# An antibody Fv against a YabP/YqfC family sporulation protein

The target is a YabP/YqfC family sporulation protein from Eubacteriales.

Target sequence: MTQVHFYDQTCVHVDGYRQIVSFDTTQVLLRCKKNMLVIEGNALRIASFDEAEITVRGDIAAVRWKVEEAEKHA

Starting Fv, numbered sequentially along each chain: VH: QVQLVESGGGLVQPGRSLRLSCAASGFTFSSYIMHWVRQVPGKGLEWVSGILNLEDLAVYADFVKGRFTIARDNAKNSLFLQMNSLRAEDTALYYCAKLARLGGSDYYAMDVWGQGTTVTVSS VL: AIQMTQSPSSLSASVGDRVTITCRTSQTIDSYLNWYQQKPGKAPKLLIYDASSLQSGVPSRFSGSGYGTDFTLTISSLQPEDFATYFCQQNYVQFLAFGQGTKVEIK

This is the structural model for those sequences.
């Protein structure tokens, strides 16, 4: 089970992530059991992580589940 | 053409250091998490280390922790592995690999590997 | 750490044979398992991802199956270019791991 803890607008702690798959200063993508978790903001950095838990600091704007986009049509 | 080319391998004595390089081309290097994987002669593959795409934040296999340091230079499209306090068991062919999103799904895996560079640690 | 055990360590087969290689994990990894092919002197090449999905450019004679702790790679009709070593790899957690490999040799 994935748990997300907000500490004001400056820190997000995630318990139960599986992999860090993408990271930049505005977005962190975490693979969880079935879905991707998106952490959005500014000046994002990964403060710590281990096999199961990760802490992201910075200006946190949003945390959301990534919705799978419909197949694009030309 | 996505390409990864490792270099810097060689013959060294135990306790010495070596620095491996991986030159990347054909893709936006700074967008991808990178890995080092090694292959021990006559044995299997062992994951060594991974590094995040925009920071010097890294993960290491237990058997190299404290001895090896992964680094990247996004401006030069280069990945590095600094190997200190080398041991005979570090003798291997070292590959760099690119982590990428596969298919139309949110599945990520190492899709492109280099040819490898050989490290031999022997008296 | 998640341990990966392949069976068999090696096998001999003839062109046209059906070949099955197994990979067992020390804990559930759901479907997060990859298969790689490696020919002598070459880098590993991704064949199968997410247990059963074929990577682009991989012939349809290759297939993967499994969920949890038991996985199989099958080559339905072995071709001369398929003589190689095959590795499974767990892709479940940040700390990756590979099986010890299965060498497929010509009989």
């Amino acid at each position: 089970m994935t748990q997300v803890h907000f500490y004001d607008q400056t820190c997000v702690h995630v318990d139960g992530y599986r992999q860090i798959v993408s990271f930049d200063t505005t977005q962190v993508l975490l693979r969880c059991k079935k879905n991707m978790l998106v952490i959005e903001g500014n000046a994002l950095r990964i403060a710590s992580f281990d096999e199961a838990e990760i802490t992201v600091r910075g200006d946190i704007a949003a945390v959301r589940w990534k919705v799978e986009e419909a197949e694009k049509h030309a | 053409q996505v390409q990864l080319v490792e270099s810097g391998g060689g013959l060294v004595q135990p306790g010495r250091s070596l620095r491996l390089s991986c030159a990347a081309s054909g893709f936006t290097f700074s967008s991808y998490i990178m890995h080092w994987v090694r292959q021990v002669p006559g044995k299997g593959l062992e994951w060594v280390s991974g590094i995040l795409n925009l920071e010097d934040l890294a993960v290491y296999a237990d058997f190299v922790k404290g001895r090896f340091t992964i680094a990247r230079d996004n401006a030069k499209n280069s990945l590095f592995l600094q190997m200190n306090s080398l041991r005979a068991e570090d003798t291997a062919l070292y590959y760099c690999a690119k982590l990428a999103r596969l298919g139309g799904s949110d599945y990520y895996a190492m899709d492109v590997w280099g040819q490898g560079t050989t490290v031999t640690v022997s008296s | 750490a998640i341990q990966m055990t392949q069976s068999p360590s090696s096998l001999s087969a003839s062109v046209g044979d059906r070949v099955t290689i197994t990979c067992r994990t020390s804990q559930t990894i759901d479907s997060y398992l990859n298969w790689y092919q490696q020919k002598p002197g070459k880098a590993p090449k991704l064949l199968i991802y997410d247990a059963s999905s074929l990577q682009s450019g991989v012939p349809s004679r290759f297939s993967g199956s499994g969920y949890g702790t038991d996985f199989t790679l099958t080559i339905s009709s072995l071709q001369p270019e398929d003589f190689a070593t095959y590795f499974c790899q767990q892709n479940y957690v940040q700390f990756l791991a590979f099986g010890q490999g299965t060498k497929v040799e010509i009989k």

Nothing here is measured experimentally; all structures and binding effects are computational predictions.

## The heavy loops and CDR-L3

Introduced together into CDR-H2, heavy L54F and E55Q give an improved predicted affinity. Heavy F54 keeps the leucine's contacts with target F23 and D24 and extends to T25. Heavy E55 only leans on target F23, whereas the glutamine also reaches R45 and I46 and hydrogen-bonds to the I46 backbone. Elsewhere, light D30 gains a salt bridge to target K33, and heavy L52 leaves target I46. The broader CDR-H2 contact probably helps, though either replacement could be responsible. This variant becomes the template.

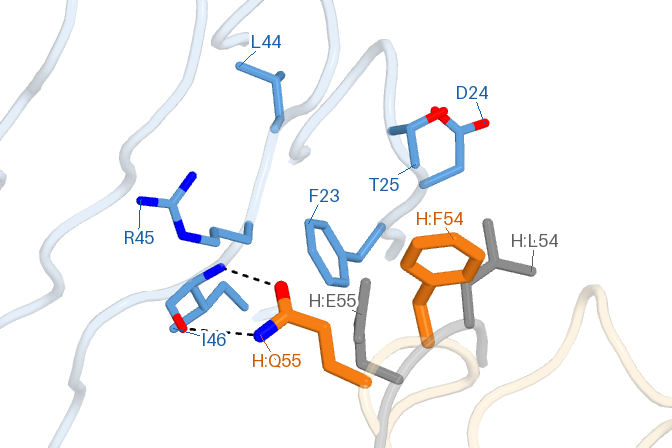
Heavy L54F and E55Q beside target F23, D24, T25, R45 and I46, with old side chains gray, new ones orange and target residues blue. Only one of the repeated predictions is pictured each time, with dashes for its possible hydrogen bonds; the text goes by what most predictions agree on, which may be fewer bonds.

With light N91T and L96I in CDR-L3, engagement with the target likely fades sharply. In the template, light N91 hydrogen-bonds to target Q19 through both backbone and side chain, while light L96 only grazes it. The variant cannot be placed reliably, so disruption of the N91 bonds is only a suspicion.

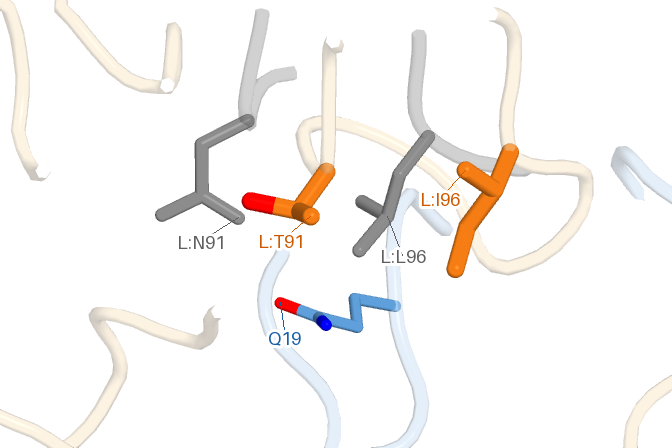
Light N91T and L96I beside target Q19.

The binder with heavy Y108W, in CDR-H3, is predicted to roughly match the template. The tyrosine lies against target V21 and M36, and the larger indole adds L29, while heavy D106 comes near the like charge of target E68. This hydrophobic surface seems to accept either ring, and the template keeps its tyrosine.

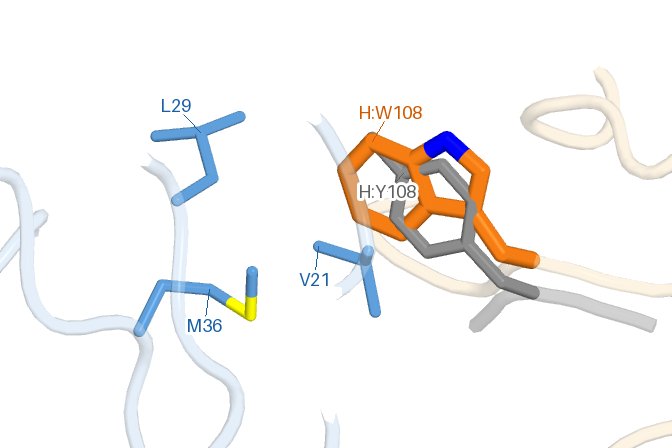
Heavy Y108W with target V21, L29 and M36.

Given heavy F54V and light Y92R, predicted binding drops steeply. No dependable model emerges, but the template suggests two difficulties. Valine is short for the span heavy F54 covers from target F23 to T25. Light Y92 rests on target R18 and bonds through its backbone to R31, so an arginine here would sit among positive charges.

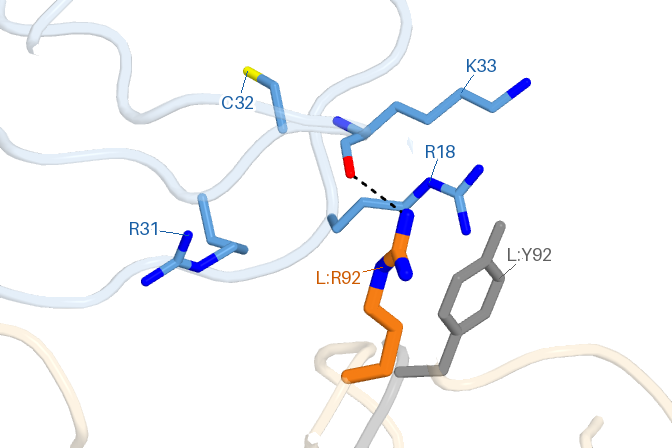
Light Y92R with target R18, R31 and K33.

Heavy G104F and D106S, introduced into CDR-H3, compromise the predicted affinity. Heavy G104 only brushes target E71, but heavy D106 contacts target M36 and forms a salt bridge with K66. Serine cannot supply that charge, and replacing glycine may restrict the loop. With the pose uncertain, the two effects cannot be separated.

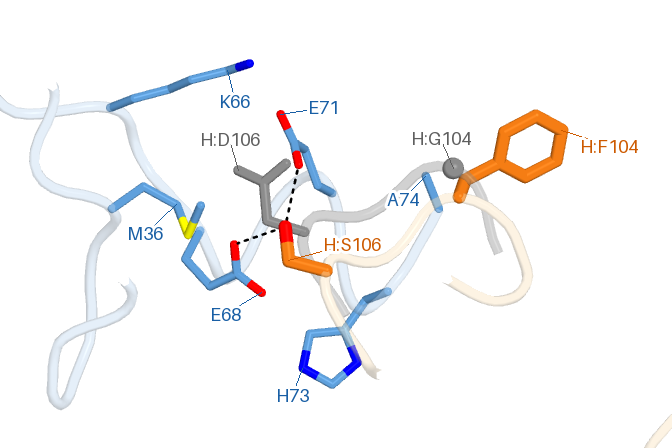
Heavy G104F and D106S near target M36, K66 and E71.

The engagement of the variant with heavy F54W and light Y92F likely weakens. Both positions stay aromatic, but one ring grows beside target F23 and the other loses its hydroxyl beside target R18. The complex is again too uncertain to read, although aromatic character alone does not seem enough for this pair.

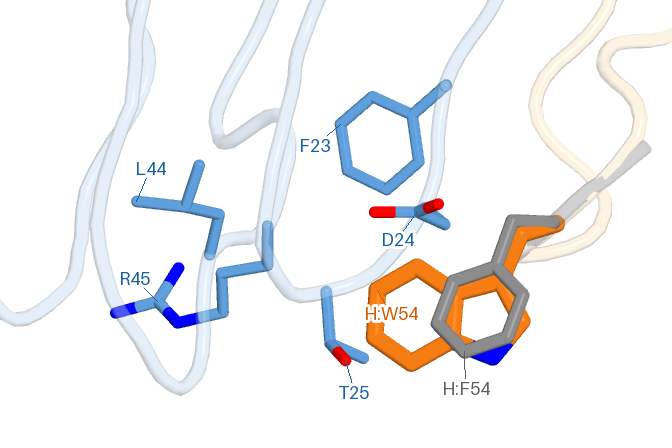
Heavy F54W with target F23, D24 and T25.

The binder with light N91V alone is predicted to underperform the template by a wide margin, and has no trustworthy pose. Valine cannot make the asparagine's side-chain hydrogen bond to target Q19. Like the earlier threonine, it also branches at the beta carbon, which may disturb the neighbouring backbone bond.

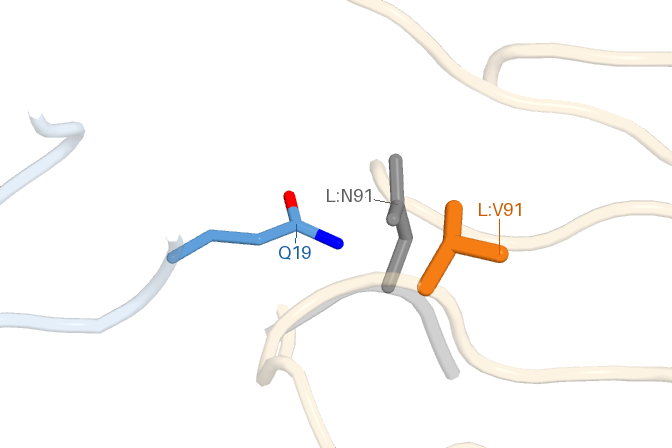
Light N91V beside target Q19.

## The hydrophobic patch and its surroundings

Given heavy L52V in CDR-H2, computed binding drops. The leucine rests on target I20, whereas the valine touches F23 instead, and heavy Q55 stops packing against target R45 and I46. A smaller side chain here apparently supports the loop less well on this hydrophobic patch.

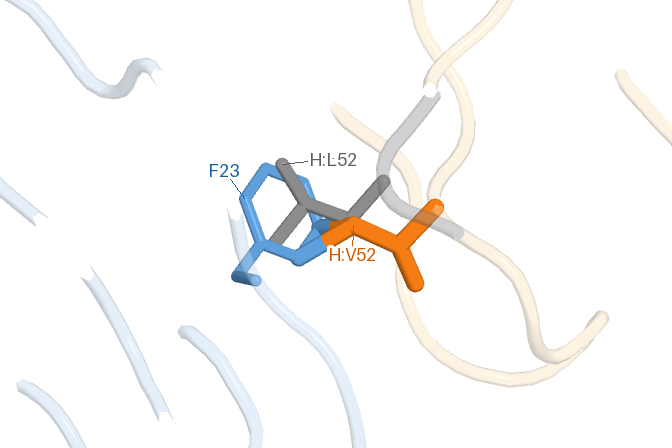
Heavy L52V beside target F23, with the old binder laid onto the new pose.

Introduced into CDR-H3, heavy R101H lowers the predicted affinity. The arginine sits close to target K66, so removing its charge might look attractive. But the histidine finds no lasting contact, and the salt bridge from light D30 to target K33 disappears. The arginine may have an indirect role that the local contacts do not reveal.

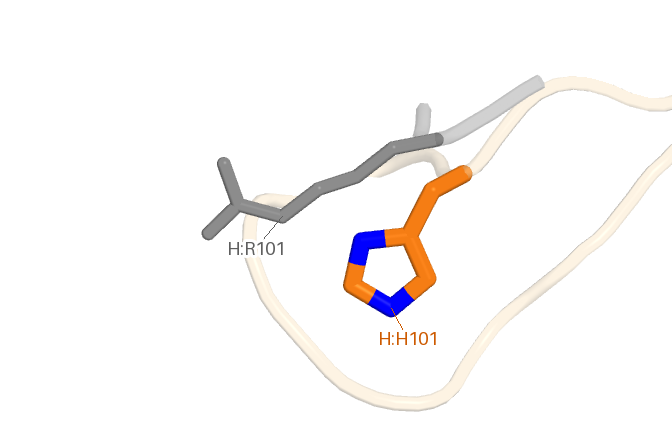
Heavy R101H, with the old binder laid onto the new pose and no target residue close enough to draw.

The light Q94F variant's engagement likely fades severely. In the template, this CDR-L3 glutamine pairs backbone to backbone with target R18 and also hydrogen-bonds to the backbone of I20. Phenylalanine has no polar group to offer that strand, a plausible cause, though the variant yields no credible pose to check.

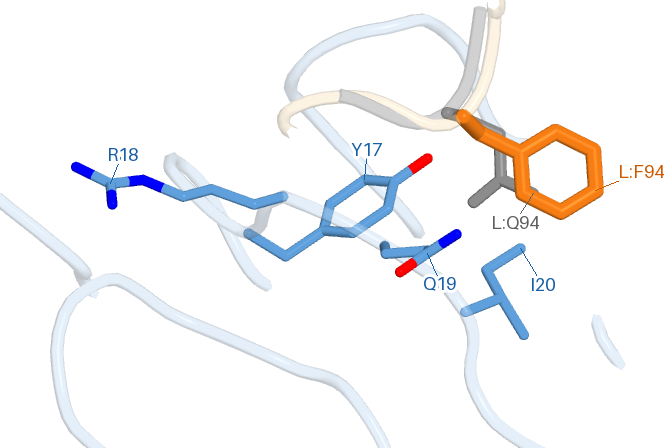
Light Q94F with target Y17, R18, Q19 and I20.

The binder with heavy Y32H, in CDR-H1, is predicted to outbind the template. Neither tyrosine nor histidine touches the target consistently, so the contacts leave the gain unexplained. This variant becomes the template.

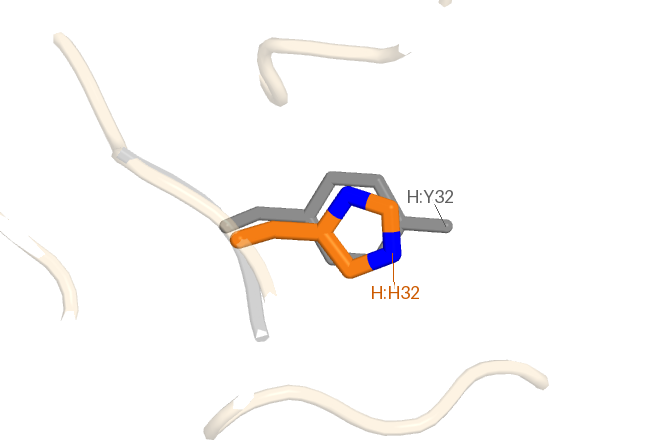
Heavy Y32H, with no target residue close enough to draw.

Given heavy L57M in CDR-H2 and light D30W in CDR-L1, modelled binding falls. The methionine covers target I46 and F49, as the leucine does. The tryptophan trades the salt bridge with target K33 for packing on K33 and K34. New contacts appear elsewhere with target S22, L29 and R31, but heavy I33 leaves target V21 and heavy Q55 leaves target F23. The cost cannot be assigned to either replacement.

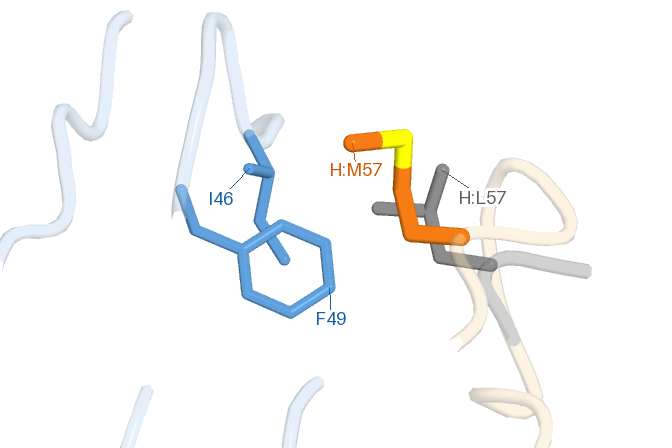
Heavy L57M with target I46 and F49.

Heavy L52A and light V93A together give a compromised predicted affinity. Light A93 preserves the backbone hydrogen bond to target Q19. Heavy A52 behaves like the valine before it, touching target F23 instead of I20, while heavy Q55 again loses its packing on target R45 and I46. The repetition points toward heavy position 52 without clearing the light-chain replacement.

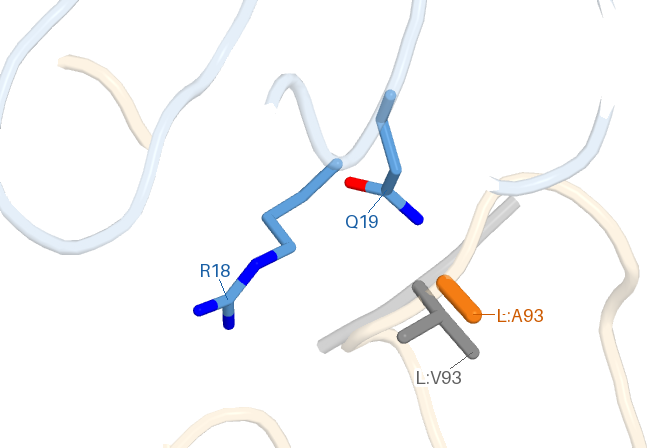
Light V93A with target R18 and Q19.

## The strand from target R18 to D24

With heavy L99Y in CDR-H3 and light N91D, engagement likely diminishes. Heavy L99 hardly reaches target V21, while the tyrosine hydrogen-bonds to target Q19. Light D91 keeps a side-chain bond to Q19, loses its backbone bond there, and gains a salt bridge and a backbone bond to target R31. The backbone bond of light Y92 moves from target R31 to R18. These new polar contacts may not repay the rearrangement of CDR-L3, and the template stands.

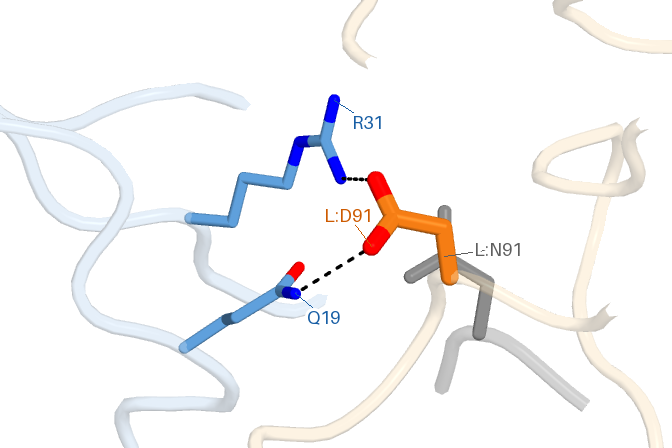
Light N91D with target Q19 and R31.

The binder with heavy N53V, in CDR-H2, is expected to fall far short of the template. The asparagine hydrogen-bonds to the backbone of target F23, which the valine scarcely touches. Losing that bond may matter in this pose, as may the effect of a branched residue on the loop's shape.

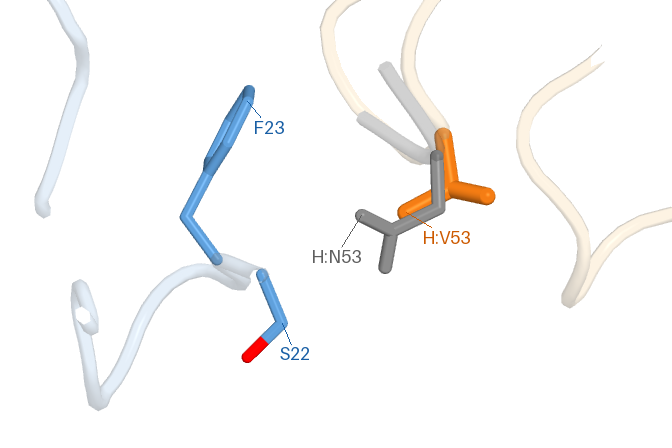
Heavy N53V with target S22 and F23.

## The flanks of the site

Given light F95R in CDR-L3, predicted binding rises. The phenylalanine lies against target E51, an acidic loop residue for which arginine is a more natural partner. The new side chain makes no persistent contact in this model, however, so charge complementarity is only an inference. The replacement joins the template.

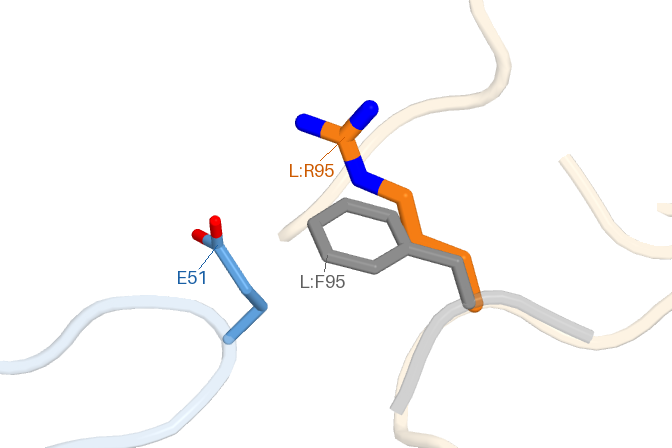
Light F95R near target E51.

Introducing heavy F54L and R101F gives a greatly compromised predicted affinity. Heavy position 54, back to leucine, touches target F23 and D24 rather than F23 and T25, and heavy Q55 loses its packing on target I46. Heavy F101 removes the like-charge approach to target K66 and settles on V21 and M36, while heavy Y108 gains contact with target Q19. The added contacts look favorable, yet this variant, like heavy R101H, does worse without the arginine. The reversion at position 54 may share the cost.

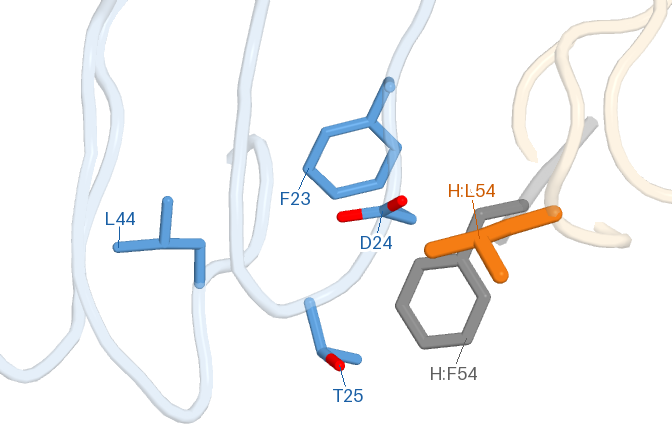
Heavy F54L with target F23, D24 and T25.

With heavy L52F and light D30Y, engagement likely intensifies greatly. Heavy F52 puts a larger ring against target I20 and F23, both touched by the leucine in the current template. Light Y30 exchanges the salt bridge to target K33 for packing on K33 and K34, whose long aliphatic stems can support a ring.

The pose shifts as well. Heavy F54 regains target D24, heavy L57 reaches target F23, and heavy D62 approaches the like charge of target E51. Heavy I33 leaves target V21, heavy D106 stops packing on target K66, and heavy N53 loses its hydrogen bond, so that bond is not essential in every pose. Better filling at heavy position 52 would fit the losses with valine and alanine, but neither replacement is tested alone. Both are carried forward.

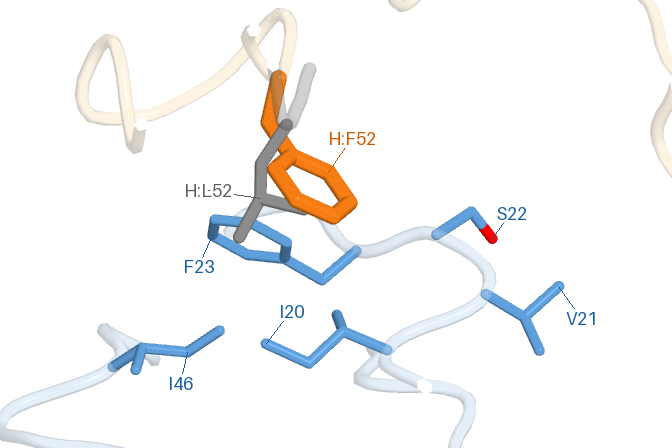
Heavy L52F with target I20, V21, S22, F23 and I46.

## What the target asks of a binder

This last variant is the best overall, with a confidently modelled interface and far better predicted binding than the start. It carries heavy Y32H, L52F, L54F and E55Q, and light D30Y and F95R.

Final sequence: VH: QVQLVESGGGLVQPGRSLRLSCAASGFTFSSHIMHWVRQVPGKGLEWVSGIFNFQDLAVYADFVKGRFTIARDNAKNSLFLQMNSLRAEDTALYYCAKLARLGGSDYYAMDVWGQGTTVTVSS VL: AIQMTQSPSSLSASVGDRVTITCRTSQTIYSYLNWYQQKPGKAPKLLIYDASSLQSGVPSRFSGSGYGTDFTLTISSLQPEDFATYFCQQNYVQRLAFGQGTKVEIK

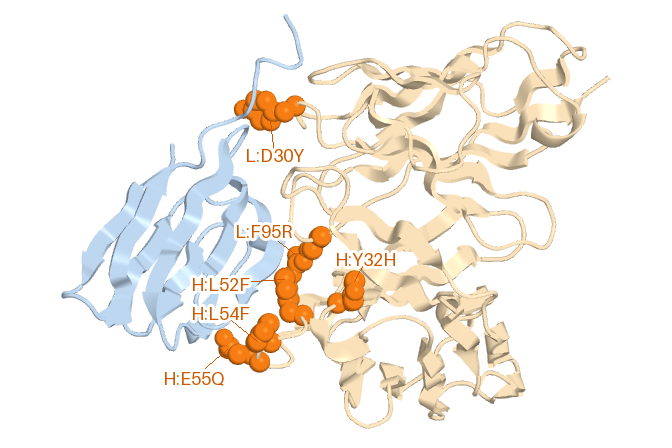
The whole final complex, with the target pale blue, the binder pale orange and side chains that differ from the start as orange spheres.

The predictions favor substantial hydrophobic side chains over target I20, F23, I46 and F49. Phenylalanines at heavy 52 and 54 supply these along with heavy L57 and V59, while heavy Q55 bonds to the target I46 backbone. Near target V21, heavy 108 accepts tyrosine or tryptophan.

Along target R18 to I20, they favor precise hydrogen bonding from light N91, Q94 and the backbone of V93, with light Y92 lying against target R18 and R31. Around the rim, the final model places light Y30 on target K33 and K34, and pairs heavy D106 with target K66. Light R95 now forms a salt bridge with target E51. Heavy H32 and R101 are also preferred, for reasons the contacts do not show.

The predictions argue against shrinking heavy 52, putting valine at heavy 53 or light 91, and putting phenylalanine at light 94. They also caution against judging a replacement by its new contacts alone, since several variants add contacts and still lose predicted affinity.